A glutamate on one of the target's helices sits amid lysines and a small hydrophobic patch, and the starting nanobody is modelled as holding it with several hydrogen bonds. The target is the Primosomal protein N C-terminal domain-containing protein of a Clostridiales bacterium, or possibly one domain of it. All structures and binding effects here come from computation, and none from measurement.

Target sequence: MYETENIIRKALNYPPYMDMLQIRILSYNEEKVKKVARKLKLTFDKMKEELLEKQREILENMNIDEDIRKRRIIEDNILKLKNMRIYDEVPFRIDKIMNQYYWKIIIKCNLNTYIAKAISYVVEKMGTDKDPLISVDLNPQNI

Starting nanobody: QVQLVESGGGLVQPGRSLRLSCAASGYDLPLYPNAWYRQAPGKQRELVASISLLSFLKYADSVKGRFTISRDNGKNTVYLQMNSLKPEDTAVYYCNVEKLKYWGQGTQVTVSS

Predicted structure:
Amino acid sequence: MYETENIIRKALNYPPYMDMLQIRILSYNEEKVKKVARKLKLTFDKMKEELLEKQREILENMNIDEDIRKRRIIEDNILKLKNMRIYDEVPFRIDKIMNQYYWKIIIKCNLNTYIAKAISYVVEKMGTDKDPLISVDLNPQNI
Amino acid sequence: QVQLVESGGGLVQPGRSLRLSCAASGYDLPLYPNAWYRQAPGKQRELVASISLLSFLKYADSVKGRFTISRDNGKNTVYLQMNSLKPEDTAVYYCNVEKLKYWGQGTQVTVSS
Repeated sequence: MYETENIIRKALNYPPYMDMLQIRILSYNEEKVKKVARKLKLTFDKMKEELLEKQREILENMNIDEDIRKRRIIEDNILKLKNMRIYDEVPFRIDKIMNQYYWKIIIKCNLNTYIAKAISYVVEKMGTDKDPLISVDLNPQNI
Repeated sequence: QVQLVESGGGLVQPGRSLRLSCAASGYDLPLYPNAWYRQAPGKQRELVASISLLSFLKYADSVKGRFTISRDNGKNTVYLQMNSLKPEDTAVYYCNVEKLKYWGQGTQVTVSS
């Protein structure tokens, strides 16, 4: 019964369903992984802060008579951002093969296009060197 | 170990343009807001323009519409395009990383007939 009810809530997109993003940082060099993972965590924290500040600024400067739909979108973005959780980087369980070092960052958020684009921008900006390799797994089955 | 080197200043006539550059080494400028400040003789240093991590821009009211801050994403370089220069823009221009922790030597801009 509990699992059946969760399936129905997920299918109907009922609260409190939140998306989970797993950001994986991988290299044969552990120092590189730790440095990039820390830098990426701090960058996501700054991203959240900047997005909130911008949305609040837009809302504050918005005329009362402006489009109600636009206002609701901004308020929804603010709510989603306030509930966004960005967890500290942690080592990922070493998997079966190779001398590879994995670290992960978990982001829990009720995603929309606006927030997802910002996260993608950060990942792309930070992942230009290919070592460490940075990848994103949306709603991973294996954490 | 962070170095900030401003360049592009000079003496120009009113109405002309200058492009300032700030090259940084030894640190990750894109993580923190990058900014241009200026200090005229006898005045306090003031913010001219800033560009945030997500490229949100801020300008002093006195330079809006005339100055443009930009950044090269692949390089640690920040630019200030200064158009329609006025005598009031005469100052030493400094680039900065986050809350005045790192200052360059500055570059002199003089706008005079």

Numbering is sequential along each chain, with no antibody scheme. That glutamate is the target's Glu50, which bonds to the nanobody's Ser52 and, through backbone hydrogen bonds, to Leu53 and Leu54, all in CDR2. Nearby, the nanobody's Phe56 lies against the target's Glu50 and Lys54, and its Lys58 pairs with the target's Glu53. Each mutant is made from the current lead and compared with it, beginning with this starting design.

What does P30I do in CDR1?

Prediction: It is expected to make little difference. The nanobody's Pro30 has no lasting contact, whereas isoleucine rests against the target's Lys125. The nanobody's Lys99 also comes near the target's Lys46, so repulsion may offset the new packing. The lead is unchanged.

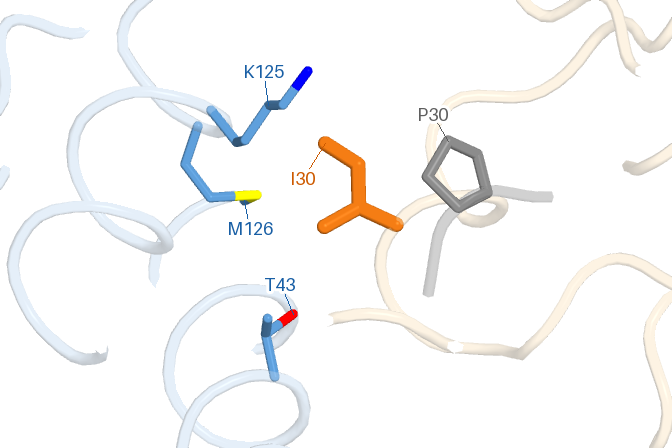
P30I near the target's Thr43, Lys125 and Met126, with the old side chain gray, the new one orange and target residues blue. Dashes in these pictures mark polar contacts in a single prediction; the discussion ignores those that don't recur across predictions.

How does L54I in CDR2 fare?

Prediction: This mutant is predicted to bind more weakly and is dropped. The nanobody's Leu54 nestles among the target's Met47, Glu50, Leu51 and Tyr121, but with isoleucine no reliable complex emerges. The two side chains are equally large and similarly hydrophobic, so shape probably matters: isoleucine branches right beside the backbone.

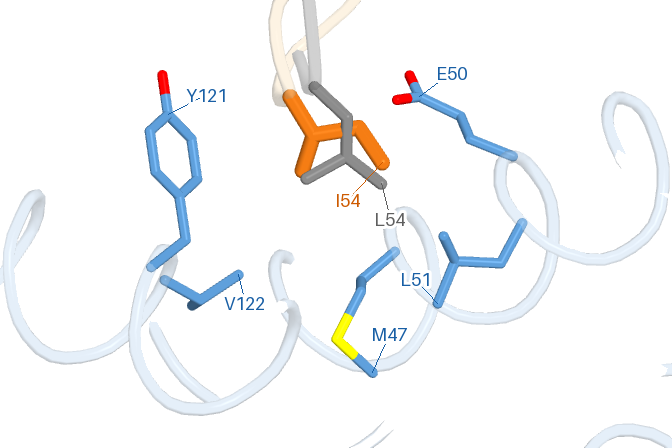
L54I among the target's Met47, Glu50, Leu51 and Tyr121.

What follows from D28N and L31P in CDR1, with L53V in CDR2?

Prediction: The set is expected to hurt and is discarded. The nanobody's Asp28 and Leu31 only graze the target near Lys39, while its Leu53 covers the target's Thr43, Lys46 and Met47. The mutant cannot be placed with confidence. Lost charge, a stiffer loop or valine's shorter reach could each contribute.

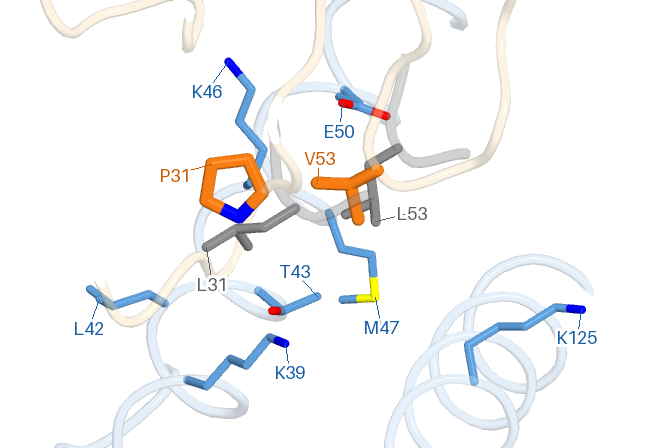
L53V and L31P near the target's Lys39, Thr43, Lys46 and Met47.

Suppose L31A in CDR1 accompanies L54F and F56L in CDR2?

Prediction: Weaker binding is predicted, and the lead stays. The binding position becomes uncertain, so no new contacts can be described. Swapping leucine and phenylalanine preserves CDR2's composition but moves bulk toward the target's Met47 and Tyr121 and away from its Lys54. That may fit poorly, though L31A could share the blame.

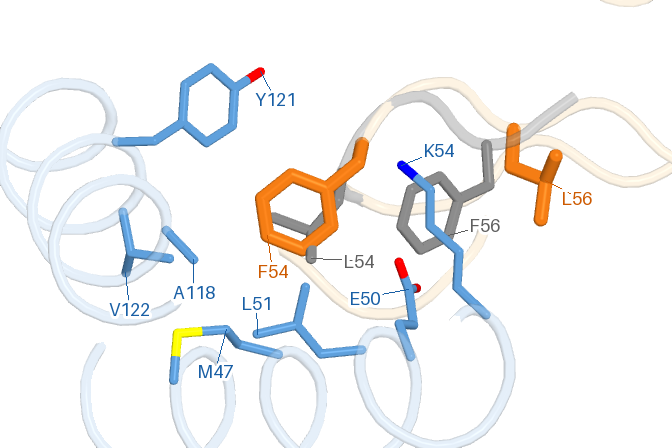
L54F and F56L beside the target's Met47, Leu51, Lys54 and Tyr121.

What about D28E and L31F in CDR1, with S52G in CDR2?

Prediction: This mutant is predicted to bind more tightly and becomes the current lead. The nanobody's Glu28 brushes the target's Lys35 instead of Lys39, and its Phe31 finds no steady partner. Its Gly52 gives up serine's hydrogen bond to the target's Glu50, and its Leu54 stops packing there. These contacts do not explain the gain, and no single mutation can be credited.

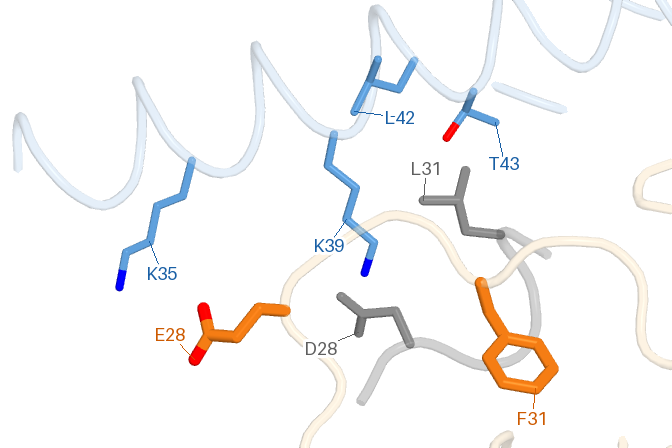
L31F and D28E near the target's Lys35, Lys39, Leu42 and Thr43.

How does the new lead respond to P30E in CDR1?

Prediction: Binding is expected to stay about the same, so the mutation is set aside. The nanobody's Pro30 now lies against the target's Leu42, whereas glutamate forms a salt bridge with the target's Lys125. The nanobody's Phe31 also settles on the target's Lys125 and Met126. Surface charges give up water to pair, which may cancel the benefit.

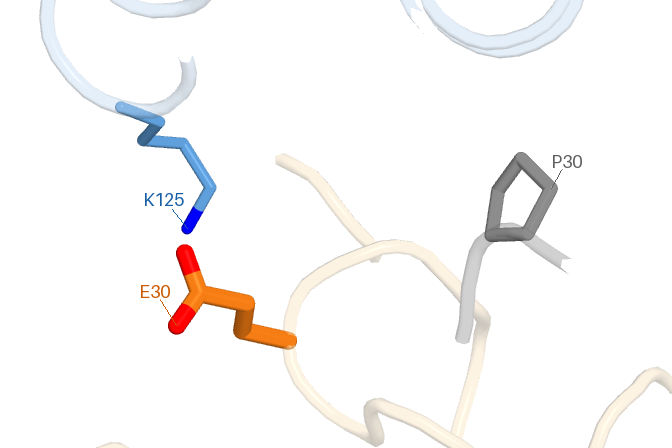
P30E beside the target's Lys125, with the old nanobody laid onto the new pose.

What is the effect of N34S in CDR1?

Prediction: It is expected neither to help nor to hurt appreciably, and the lead stands. Neither side chain keeps in touch with the target. Elsewhere, the nanobody's Phe31 meets the target's Lys125 and Met126, and its Leu54 regains packing on the target's Glu50, without a net advantage.

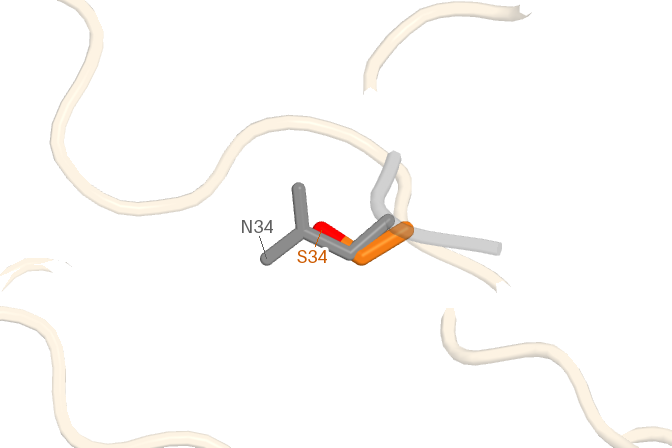
N34S, with no target residue close enough to be drawn.

What if P30E and N34S are combined with E98D in CDR3?

Prediction: Together they are expected to help, and all three are kept. The nanobody's Glu30 lies along the target's Lys125 and gains a backbone hydrogen bond to it, while its Ser34 still has no steady contact. Its Glu98 paired with the target's Lys46 but sat near the like-charged Glu49; the shorter aspartate avoids Glu49 and only skims Lys46. Relief of repulsion is plausible, but E98D is never tried alone, so the gain belongs to the combination.

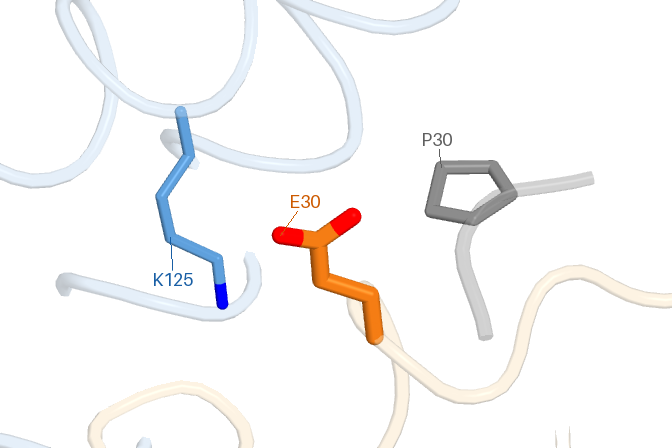
P30E and the target's Lys125, with the old nanobody superimposed on the new pose.

How do P33N, G52K and K99N, one in each CDR, work out?

Prediction: The mutant is predicted to bind more weakly and is not retained. The nanobody's Asn33 grazes the target's Glu50 much as proline does. Its Lys52 lies against that glutamate and pairs with the target's Glu53, but Asn99 forfeits lysine's salt bridges to the target's Glu49 and Glu53. That loss, or extra bulk at position 52, may outweigh the new pairing.

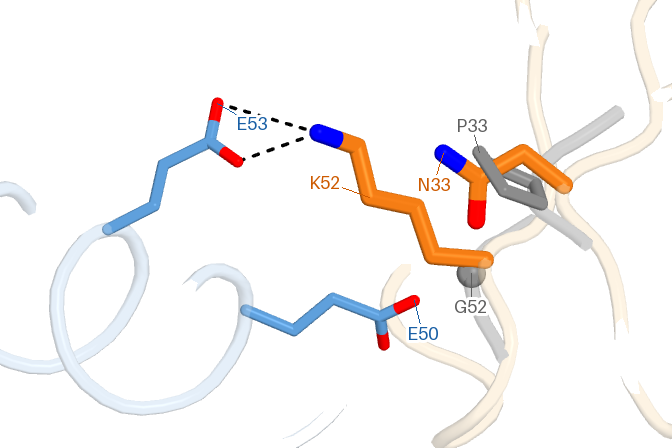
G52K and P33N near the target's Glu50 and Glu53.

What does E28Y do in CDR1?

Prediction: It is expected to hurt badly and is rejected. In the current lead, the nanobody's Glu28 forms a salt bridge with the target's Lys39. Tyrosine replaces that charge with a bulky ring, and no dependable pose remains. An acid appears to suit this position.

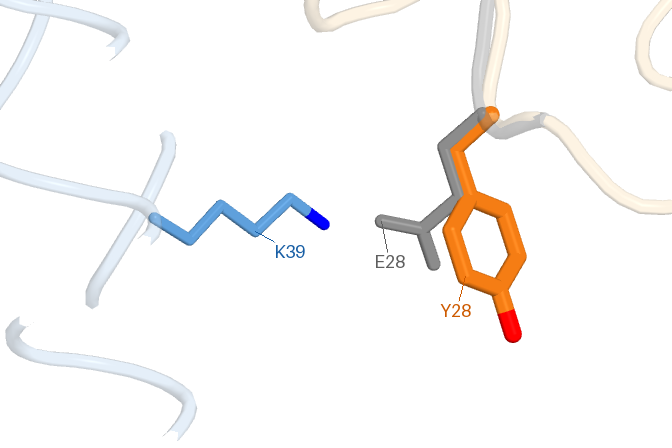
E28Y near the target's Lys39, with the mutant laid onto the earlier pose.

And G52H in CDR2?

Prediction: Much weaker binding is predicted, so glycine stays. The nanobody's Gly52 only just reaches the target's Glu50, and the histidine mutant has no well-defined position on the target. A rigid ring may crowd the loop where it bonds to Glu50, or disturb a conformation that glycine permits.

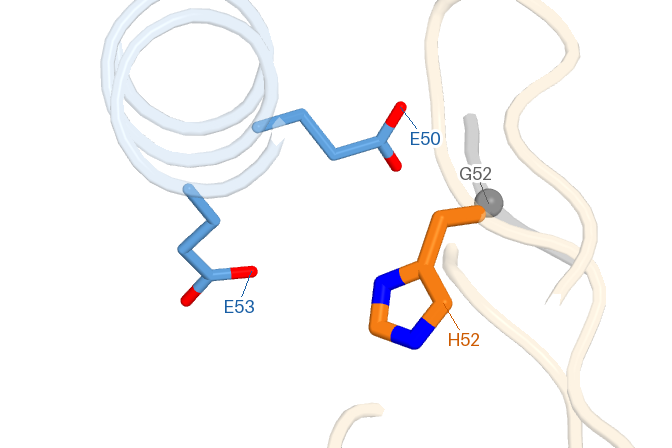
G52H near the target's Glu50 and Glu53, with the mutant laid onto the earlier pose.

What happens with G52K, L53I and K58R, all in CDR2?

Prediction: This mutant is predicted to bind far more weakly and is abandoned. The nanobody's Lys52 and Arg58 gain salt bridges to the target's Glu53 and Glu57, respectively, while its Lys99 loses Glu53. Isoleucine at 53 gives up leucine's packing on the target's Thr43 and Met47 and its backbone bond to Lys125. The culprit is not isolated, but added charge pairs do not guarantee a better fit.

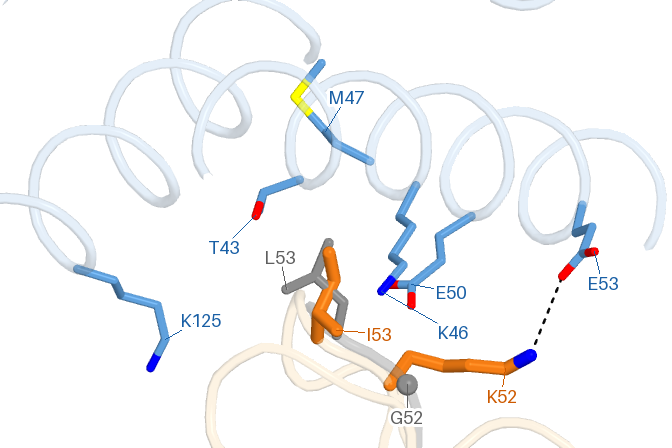
L53I and G52K near the target's Thr43, Lys46, Met47, Glu50 and Glu53.

How do Y32R, L54M and D98S perform across the three CDRs?

Prediction: They are expected to hurt severely, leaving the lead as it is. The nanobody's Tyr32 rests on the target's Lys46, and its Asp98 is close by. No trustworthy complex is obtained for the mutant. Adding positive charge and removing an acid beside a lysine could be costly, as could replacing the nanobody's Leu54 with flexible methionine.

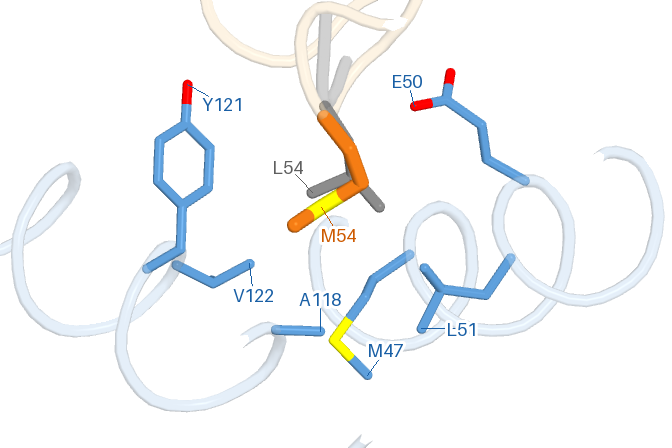
L54M among the target's Met47, Glu50, Leu51 and Tyr121.

What comes of Y32H in CDR1?

Prediction: It is expected to help, and this mutant takes the lead. Tyrosine simply leans on the target's Lys46, whereas histidine forms a hydrogen bond with it. An uncharged histidine can accept such a bond from lysine, which may explain the gain. The nanobody's Phe31 also picks up the target's Lys125, although its Leu53 loses packing on the target's Thr43 and Met47.

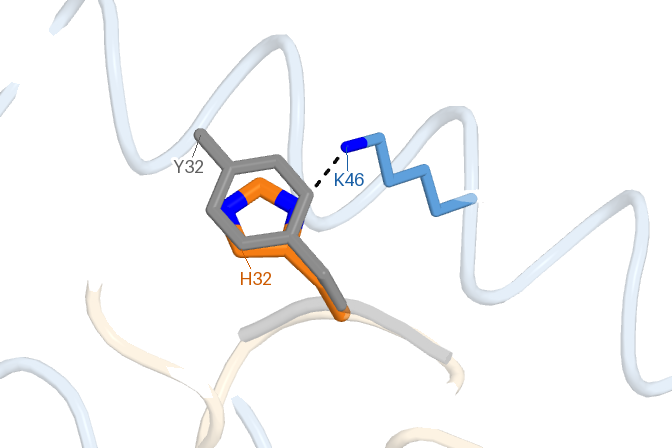
Y32H beside the target's Lys46.

What does P33E do at the neighboring CDR1 position?

Prediction: Little change in binding is expected, and proline stays. The nanobody's Pro33 has no persistent contact in the current lead. Glutamate brings negative charge near the target's Glu53, with no evident net penalty.

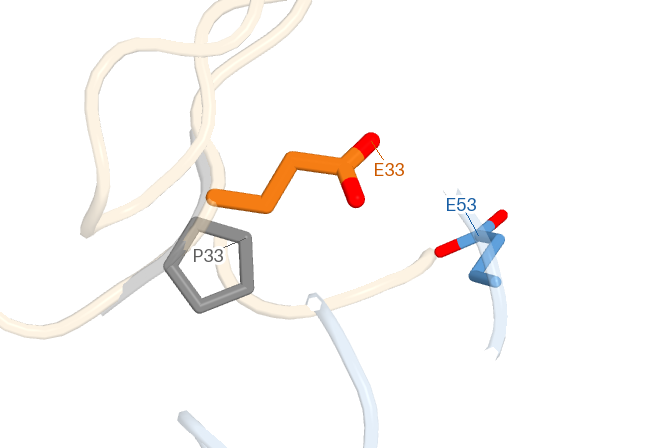
P33E near the target's Glu53.

How does P33Q compare?

Prediction: Tighter binding is predicted, and the mutation is adopted. Neither proline nor glutamine holds a steady target contact, so the interface offers no direct explanation. Glutamine might favor a useful loop shape without glutamate's repulsion.

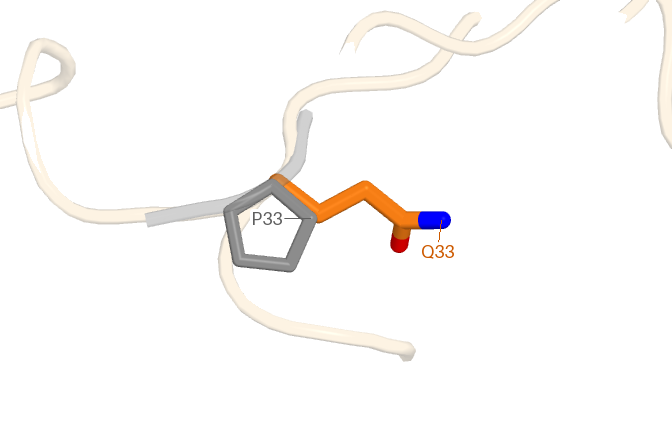
P33Q, with no target residue near enough to show.

What results from E28D, H32Y and S34T in CDR1?

Prediction: The trio is expected to hurt and is not kept. The nanobody's Asp28 preserves the salt bridge to the target's Lys39, and its Thr34 stays clear of the target, like serine. Its Tyr32 trades the hydrogen bond to the target's Lys46 for simple packing. The earlier Y32H result makes this reversal a likely contributor.

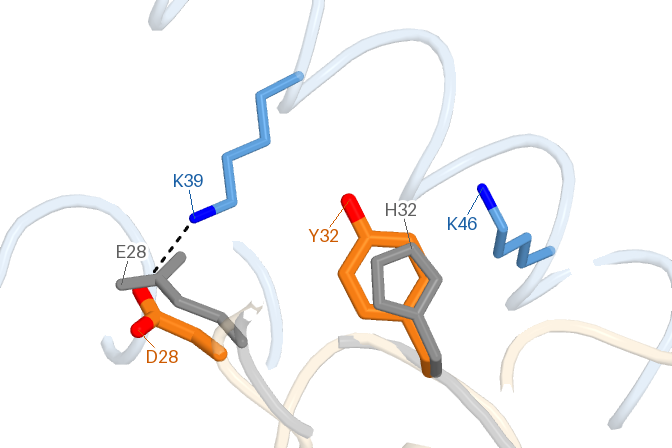
H32Y and E28D beside the target's Lys46 and Lys39.

What about E28Q and E30Q in CDR1, with L54R in CDR2?

Prediction: The mutant is predicted to bind much more weakly and is discarded. The glutamines remove the charges that pair with the target's Lys39 and Lys125, while arginine puts a charge where leucine meets the target's Met47, Leu51 and Tyr121. The pose becomes unreliable, and these effects cannot be separated.

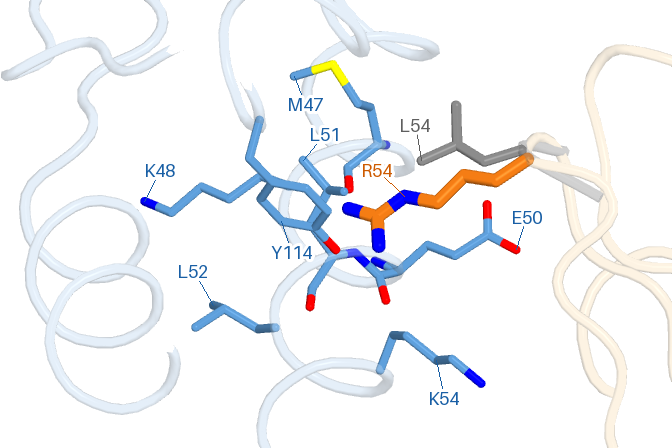
L54R near the target's Met47, Glu50 and Leu51, with the mutant laid onto the earlier pose.

The best design overall is the P33Q mutant, carrying D28E, P30E, L31F, Y32H, P33Q, N34S, S52G and E98D. It is predicted to bind far more tightly than the start, with a confidently modelled interface.

Final nanobody: QVQLVESGGGLVQPGRSLRLSCAASGYELEFHQSAWYRQAPGKQRELVASIGLLSFLKYADSVKGRFTISRDNGKNTVYLQMNSLKPEDTAVYYCNVDKLKYWGQGTQVTVSS

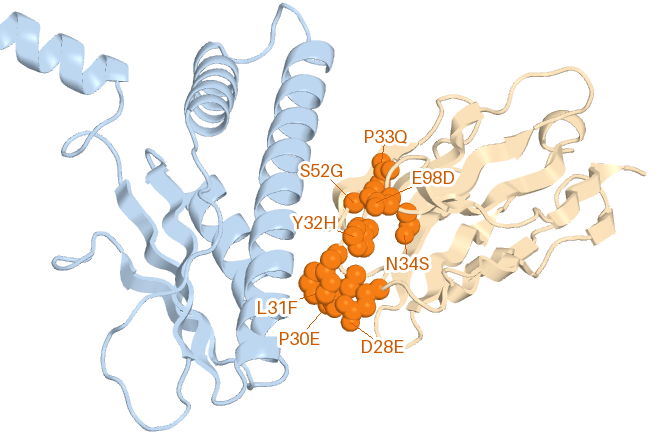
The whole final complex, with the target pale blue, the nanobody pale orange and side chains that differ from the start as orange spheres.

The predictions favor a hydrophobic CDR2 anchored by backbone hydrogen bonds to the target's Glu50. The nanobody's Leu54 fits against the target's Met47, Leu51 and Tyr121, flanked by Leu53 on the target's Lys46 and Phe56 on its Glu50, Leu51 and Lys54.

Around this core, the models favor partners for the target's lysines: an acid at nanobody position 28 for Lys39, and His32 with Asp98 for Lys46. The nanobody's Glu30 pairs with the target's Lys125, though it is neutral when introduced alone, and its Phe31 covers the target's Lys39, Lys125 and Met126. Its Lys99 complements the target's Glu53, and glutamine is favored at 33 without direct contact.

The predictions argue against replacing the nanobody's Leu54, even with isoleucine, against a large side chain at its position 52, and against trading the acid at its position 28 for an aromatic ring.